# Changing a minibinder against FliS, residue by residue

The surface this binder covers on the flagellar export chaperone FliS, from Eubacteriales, is mostly helical. One part offers valine, leucine, isoleucine and phenylalanine side chains to the binder's first helix. A neighbouring part, where nonpolar residues are bordered by charged ones, receives the second helix, with the third alongside.

Target sequence: MINPYSEYKKQSVTTMTPVEVVIKLYSEIERQLAIAISSVEAKDNMKANAAFIKAEDCIDALRESLDMSIPISQELERYYIFFYKEIVKANVSKDCAEVKKIIPLVGELRDAFTQISQMTRAEIEEQDAKNHKKKGAV

Starting minibinder, 63 residues: MSEERSPEELKRMLLRILKGDSEEAFRKGEDVLIRILLEDIGGKIPSKMDEEERRRILRRIFE

Predicted structure:
């Protein structure tokens, strides 16, 4: 059992926010696809299959976490469906040409969520305060 | 894919998702990350995991 009670880890003991989970899932997809590509090149099909399946599972988790009552989530789901299908095809064919193109697209999404995660609490609270004050003043 | 959307539109889209989030809504994502970590280090995937152990593993993942 790992000892997580070290004092030097206090700055990382906070609960993971949903955006941090999303960012980590994107990072894991990129990592697993890189592993899968290397494994295909090394002709290690068992390792490649495991890596592709892990990437597929991350995409499933991203889809399952979408609040489909939010219109933007429908567009995000279309991207996830595309990624999933291309990864499944690559795992069946062991042809990584399209997966190599998908990795930077996943990276763009990760970067976008990272930028949002860097928005300060003041920015988020300021937006909420404006919305509340606007309704109260009108 | 990204060529079709302005950076401003993408940012607005993603910001709306943050406002709708909850810890429970992202639990499946956490479960997948936990499984991947445990498989990577050769550990067993327990059939049940209490919340304290879950948080310890998640903390390690996000280090």

Every structure and every shift in binding described here comes from computation, and none has been checked by experiment. Each trial is compared with the parent sequence, meaning the best design so far. All changes are made in the binder.

## Trial 1: M1→L, M13→L, L18→V, G29→Q

These four changes give a predicted gain and are carried forward. Binder G29 only grazes target V21, L25 and A61, whereas glutamine packs against them and hydrogen bonds to target S65. Binder V18 keeps leucine's contact with target V19 and adds P18 and F113. Binder position 1 moves from target Y79 to L109, while position 13 stays on target I72. Fuller packing is a plausible cause, though no single change can be credited.

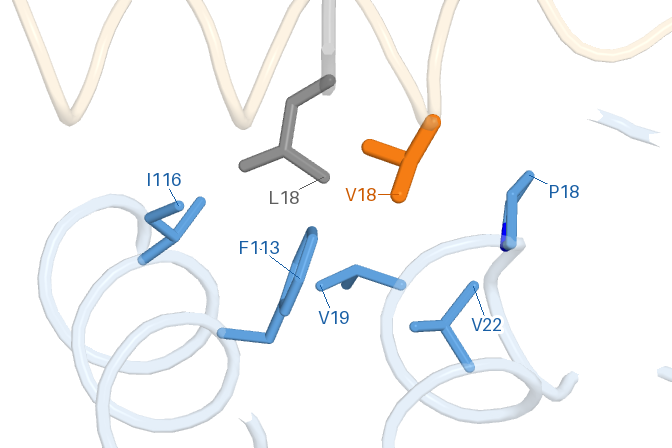
Binder L18→V near target P18, V19 and F113, with the old side chain gray, the new one orange and target residues blue. Each close-up shows one of several predicted models, with close polar atoms joined by dashes; the description keeps to bonds found in a majority of the models.

## Trial 2: V18→Y, R55→W

The pair ranks lower than the parent sequence and is dropped. Binder V18 sits against target P18, V19 and F113, and binder R55 against target V13. Large aromatic rings may crowd these sites, but the variant cannot be placed reliably enough to tell.

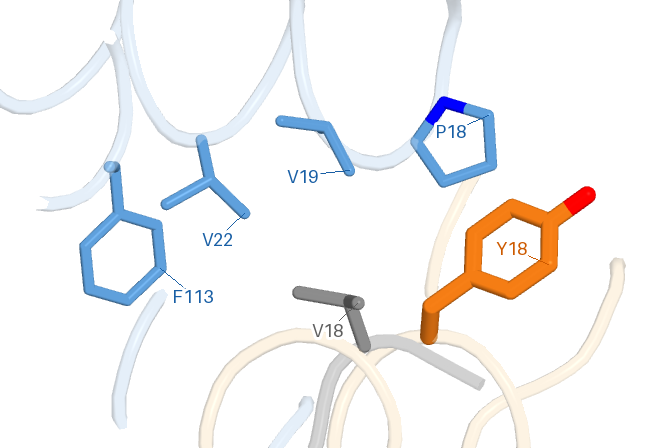
Binder V18→Y beside target P18, V19, V22 and F113.

## Trial 3: L13→F, K28→N, V32→D, I61→V

Predicted affinity decreases sharply with this set, and no dependable binding arrangement emerges. In the parent sequence, binder V32 rests on target D57, C58 and A61, so aspartate would put one negative charge beside another. That repulsion is a reasonable suspect, although the other changes cannot be separated from it.

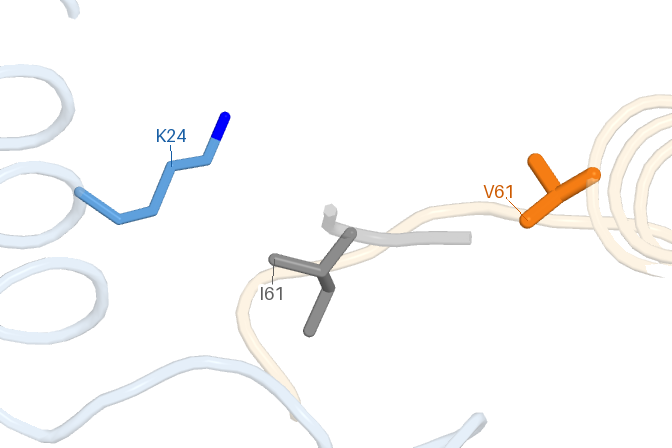
Binder I61→V near target K24, with the variant laid onto the parent's pose.

## Trial 4: V32→P

Proline at position 32 alone brings a large predicted loss, leaving the binder's placement uncertain. Proline lacks the backbone hydrogen needed for a helical hydrogen bond, so it probably distorts helix 2 where valine meets target D57, C58 and A61. Valine stays.

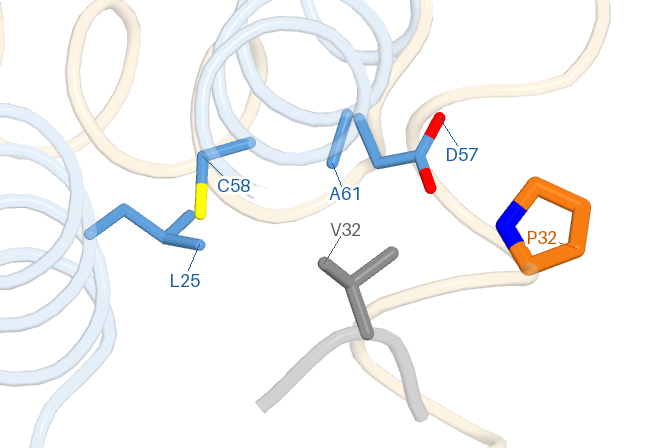
Binder V32→P, superimposed on the parent's pose, near target L25, D57, C58 and A61.

## Trial 5: I17→V, D40→E

This variant outperforms the parent sequence in silico and replaces it. Binder V17 keeps target L76 but gives up I72. Binder E40, like the aspartate before it, forms salt bridges with target R31 and K54 and a hydrogen bond with Q32, close to the like-charged target E28. Elsewhere, binder L1 gains a backbone hydrogen bond to target Y79, and binder R55 leaves target V13. Glutamate's longer reach might ease the pairing, but the contacts offer no clear explanation.

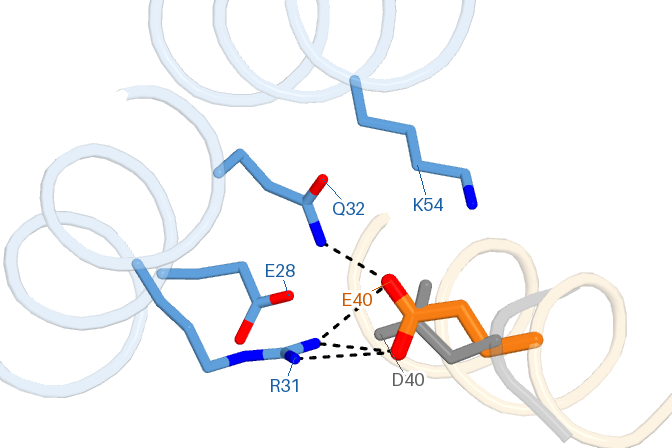
Binder D40→E among target E28, R31, Q32 and K54.

## Trial 6: R35→L, R55→I

With both arginines replaced, the design ranks far lower and has no trustworthy modelled complex. In the parent sequence, binder R35 forms a salt bridge with target D57, while binder R55 only brushes target T14. Losing the salt bridge seems the likelier cause, though neither change is tested alone.

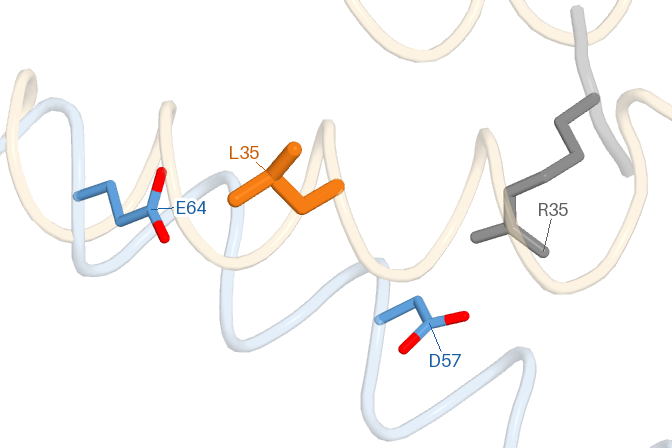
Binder R35→L near target D57 and E64, overlaid on the parent's pose.

## Trial 7: Q29→V, L33→Y

Predicted affinity is much lower for this pair, and its contacts are uncertain. Valine cannot supply the hydrogen bond from binder Q29 to target S65. Tyrosine may also be too bulky where binder L33 fits against target K24, L25 and E28. Neither change is kept.

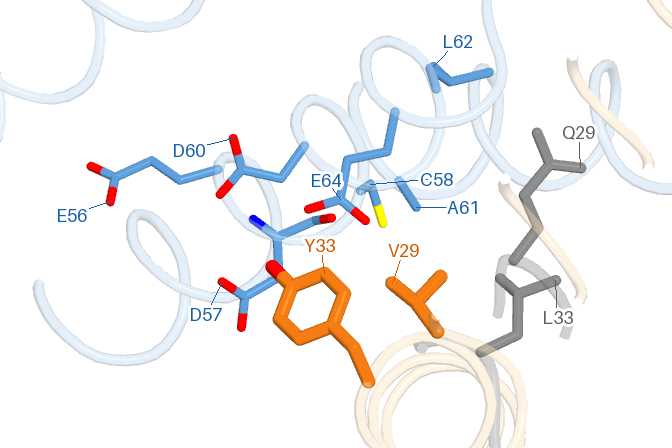
Binder L33→Y and Q29→V on the parent's pose, with target D57, C58, A61, L62 and E64.

## Trial 8: I61→K

The lysine variant underperforms in silico by a wide margin and finds no convincing position on FliS. Binder I61 lies against target K24 and makes a backbone hydrogen bond to it. Replacing a nonpolar neighbour of that lysine with another positive charge probably introduces repulsion.

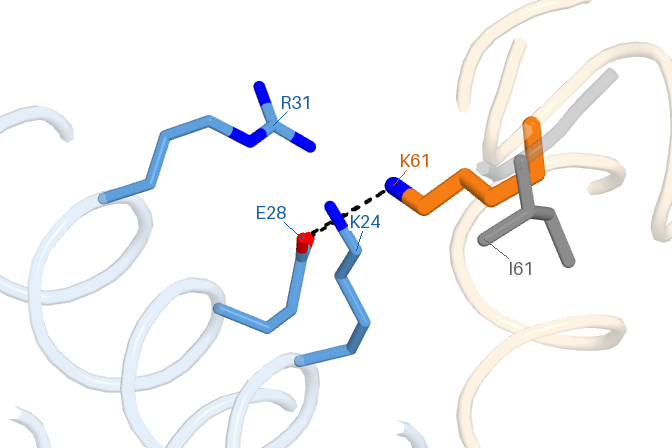
Binder I61→K near target K24, E28 and R31.

## Trial 9: A25→L

A large predicted loss follows from leucine at position 25, so alanine stays. Binder A25 touches target S65, and leucine reaches target E64 as well, while binder R35 stops packing against target D57. These modest shifts do not explain so large a loss, though the site may suit only a small side chain. Added contact need not mean a better fit.

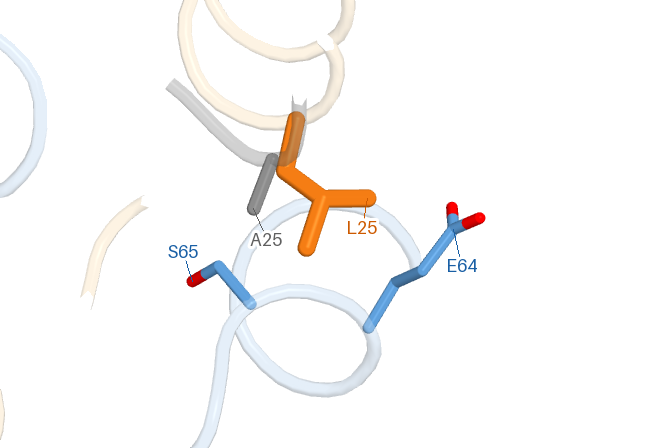
Binder A25→L beside target E64 and S65.

## Trial 10: D21→R, I61→V

Predicted affinity increases, and both changes enter the parent sequence. In the binder's loop, D21 only skims target P18, V22 and S65, whereas arginine settles against P18 and S65. Binder V61 preserves the packing and backbone hydrogen bond with target K24. The closer loop contact may account for the gain, but it is not isolated. Binder R35 again loses its packing on target D57, so that loss alone is unlikely to explain trial 9.

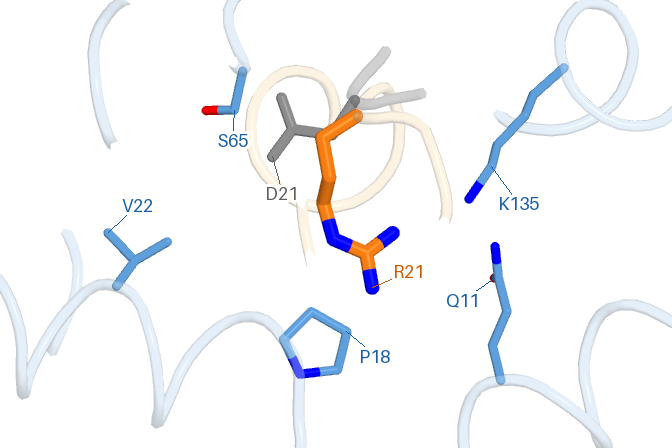
Binder D21→R near target P18, V22 and S65.

## Trial 11: R21→I

Isoleucine at position 21 ranks higher still and is carried forward. It keeps the contact with target S65 and lets go of P18. Nearby, binder K28 gains a salt bridge with target E64, and binder Q29 regains packing on target V21. Arginine's charge thus appears unnecessary, and isoleucine may help indirectly by seating helix 2.

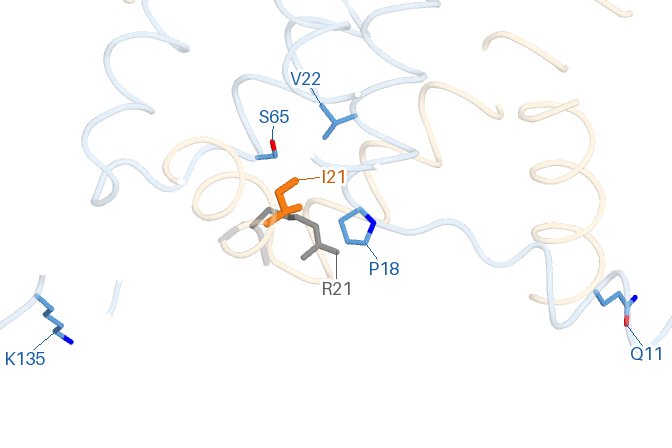
Binder R21→I near target P18, V22 and S65.

## Trial 12: R5→E, F26→E, I36→T, E39→V

This combination ranks far below the parent sequence and cannot be positioned with confidence. R5→E reverses a charge that pairs with target E75. F26→E removes a ring from target T17, P18 and V21, and I36→T shrinks a side chain lying on target E28 and K54. Binder E39 has only marginal contact with target K54. Several of these losses could contribute.

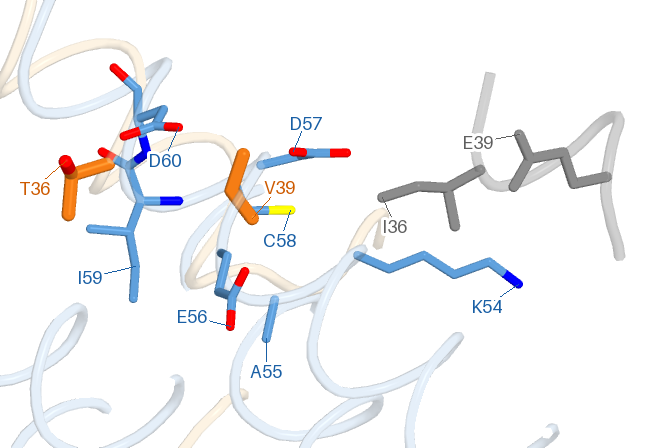
Binder I36→T and E39→V, laid onto the parent's pose, with target K54, D57 and C58.

## Trial 13: L1→V, L10→E, R16→S, K28→H

Predicted affinity is essentially unchanged, so the parent sequence stands. Binder position 1 trades target Y79 and L109 for I72, position 10 remains peripheral, and S16 loosens arginine's contact with target I70. Binder H28 swaps the salt bridge to target E64 for a hydrogen bond and adds packing on A61. These positions may be tolerant, or their effects may cancel.

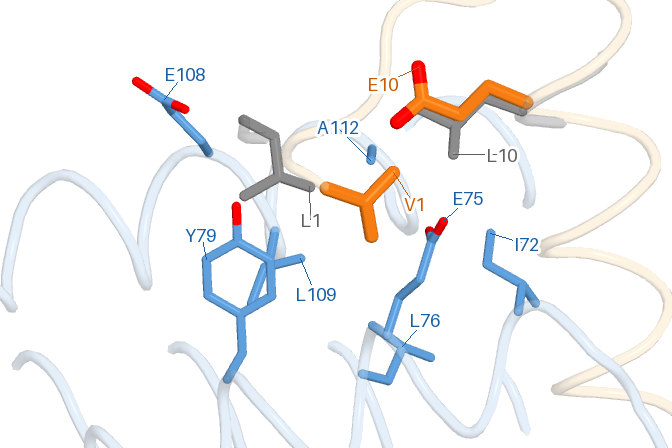
Binder L1→V and L10→E with target I72, Y79, L109 and A112.

## Trial 14: F26→Y

Tyrosine at position 26 ranks about level with the parent sequence and is not adopted. Its ring stays on target P18 and V21, and a hydrogen bond to the backbone of target M16 replaces packing on T17. Binder Q29 and F62 lose contact with target V21 and E20, respectively, perhaps offsetting the new bond.

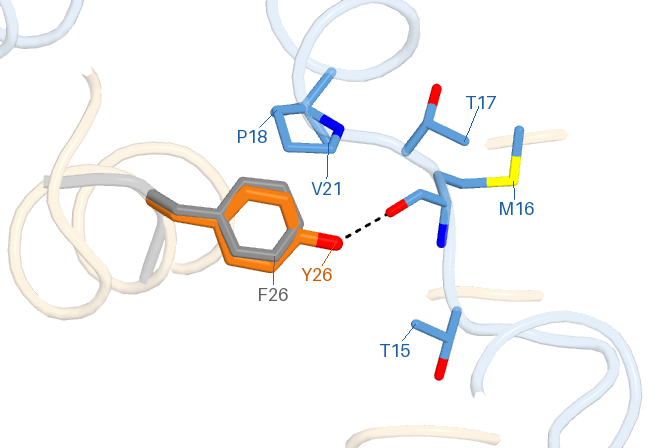
Binder F26→Y beside target M16, T17, P18 and V21.

## Trial 15: E8→R, L15→M, A25→E, E40→N

Together these produce a steep predicted loss, with no reliable complex to inspect. Neutral asparagine cannot keep binder E40's salt bridges to target R31 and K54. Glutamate enlarges binder position 25 beside target S65, as leucine does in trial 9. Either could matter, as could altering binder L15 on target I116. Binder E8 has no consistent target contact.

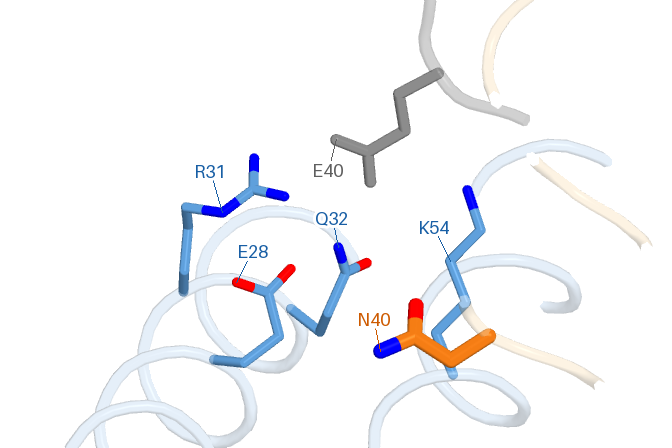
Binder E40→N on the parent's pose, among target E28, R31, Q32 and K54.

## Trial 16: L13→E, I21→D, E30→M, R35→E

This variant greatly underperforms in silico, and its placement is unresolved. R35→E would face target D57 with a like charge, L13→E puts a charge against nonpolar target I72, and I21→D restores the starting loop residue. Binder E30 hardly reaches target V21. The new acidic side chains are plausible causes, with their shares unknown.

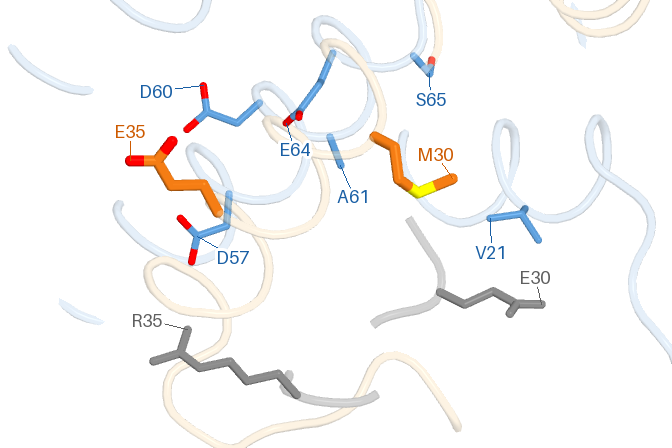
Binder E30→M and R35→E, overlaid on the parent's pose, with target V21, D57, A61 and E64.

## What FliS wants from a binder

The best design comes from trial 11 and ranks far higher than the start, with a confidently predicted interface. It carries M1→L, M13→L, I17→V, L18→V, D21→I, G29→Q, D40→E and I61→V.

Final sequence: LSEERSPEELKRLLLRVVKGISEEAFRKQEDVLIRILLEEIGGKIPSKMDEEERRRILRRVFE

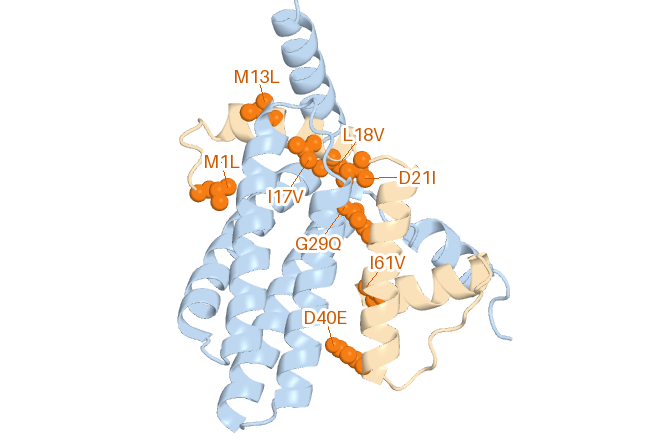
The final complex, with the target pale blue, the binder pale orange and side chains that differ from the start as orange spheres.

The predictions favor a nonpolar face on helix 1, with binder L13 on target I72, V17 on target L76, and L14, L15 and V18 covering the patch around target V19, F113 and I116. Isoleucine is the preferred residue of those tried at binder loop position 21.

Along helix 2, they favor a small residue at 25, an aromatic ring at 26, a glutamine at 29 that both packs and hydrogen bonds, and aliphatic side chains at 32, 33 and 36. On helix 3, nonpolar binder V61 and F62 lie against target K24. Complementary charges surround this packing: binder R5 pairs with target E75, binder R35 with target D57, and binder E40 with target R31 and K54.

Single changes argue most directly against proline at binder position 32, leucine at 25 and lysine at 61. Combined changes suggest, less firmly, avoiding large rings at 18 and 33, acids at nonpolar contacts, and loss of the charges at 35 and 40.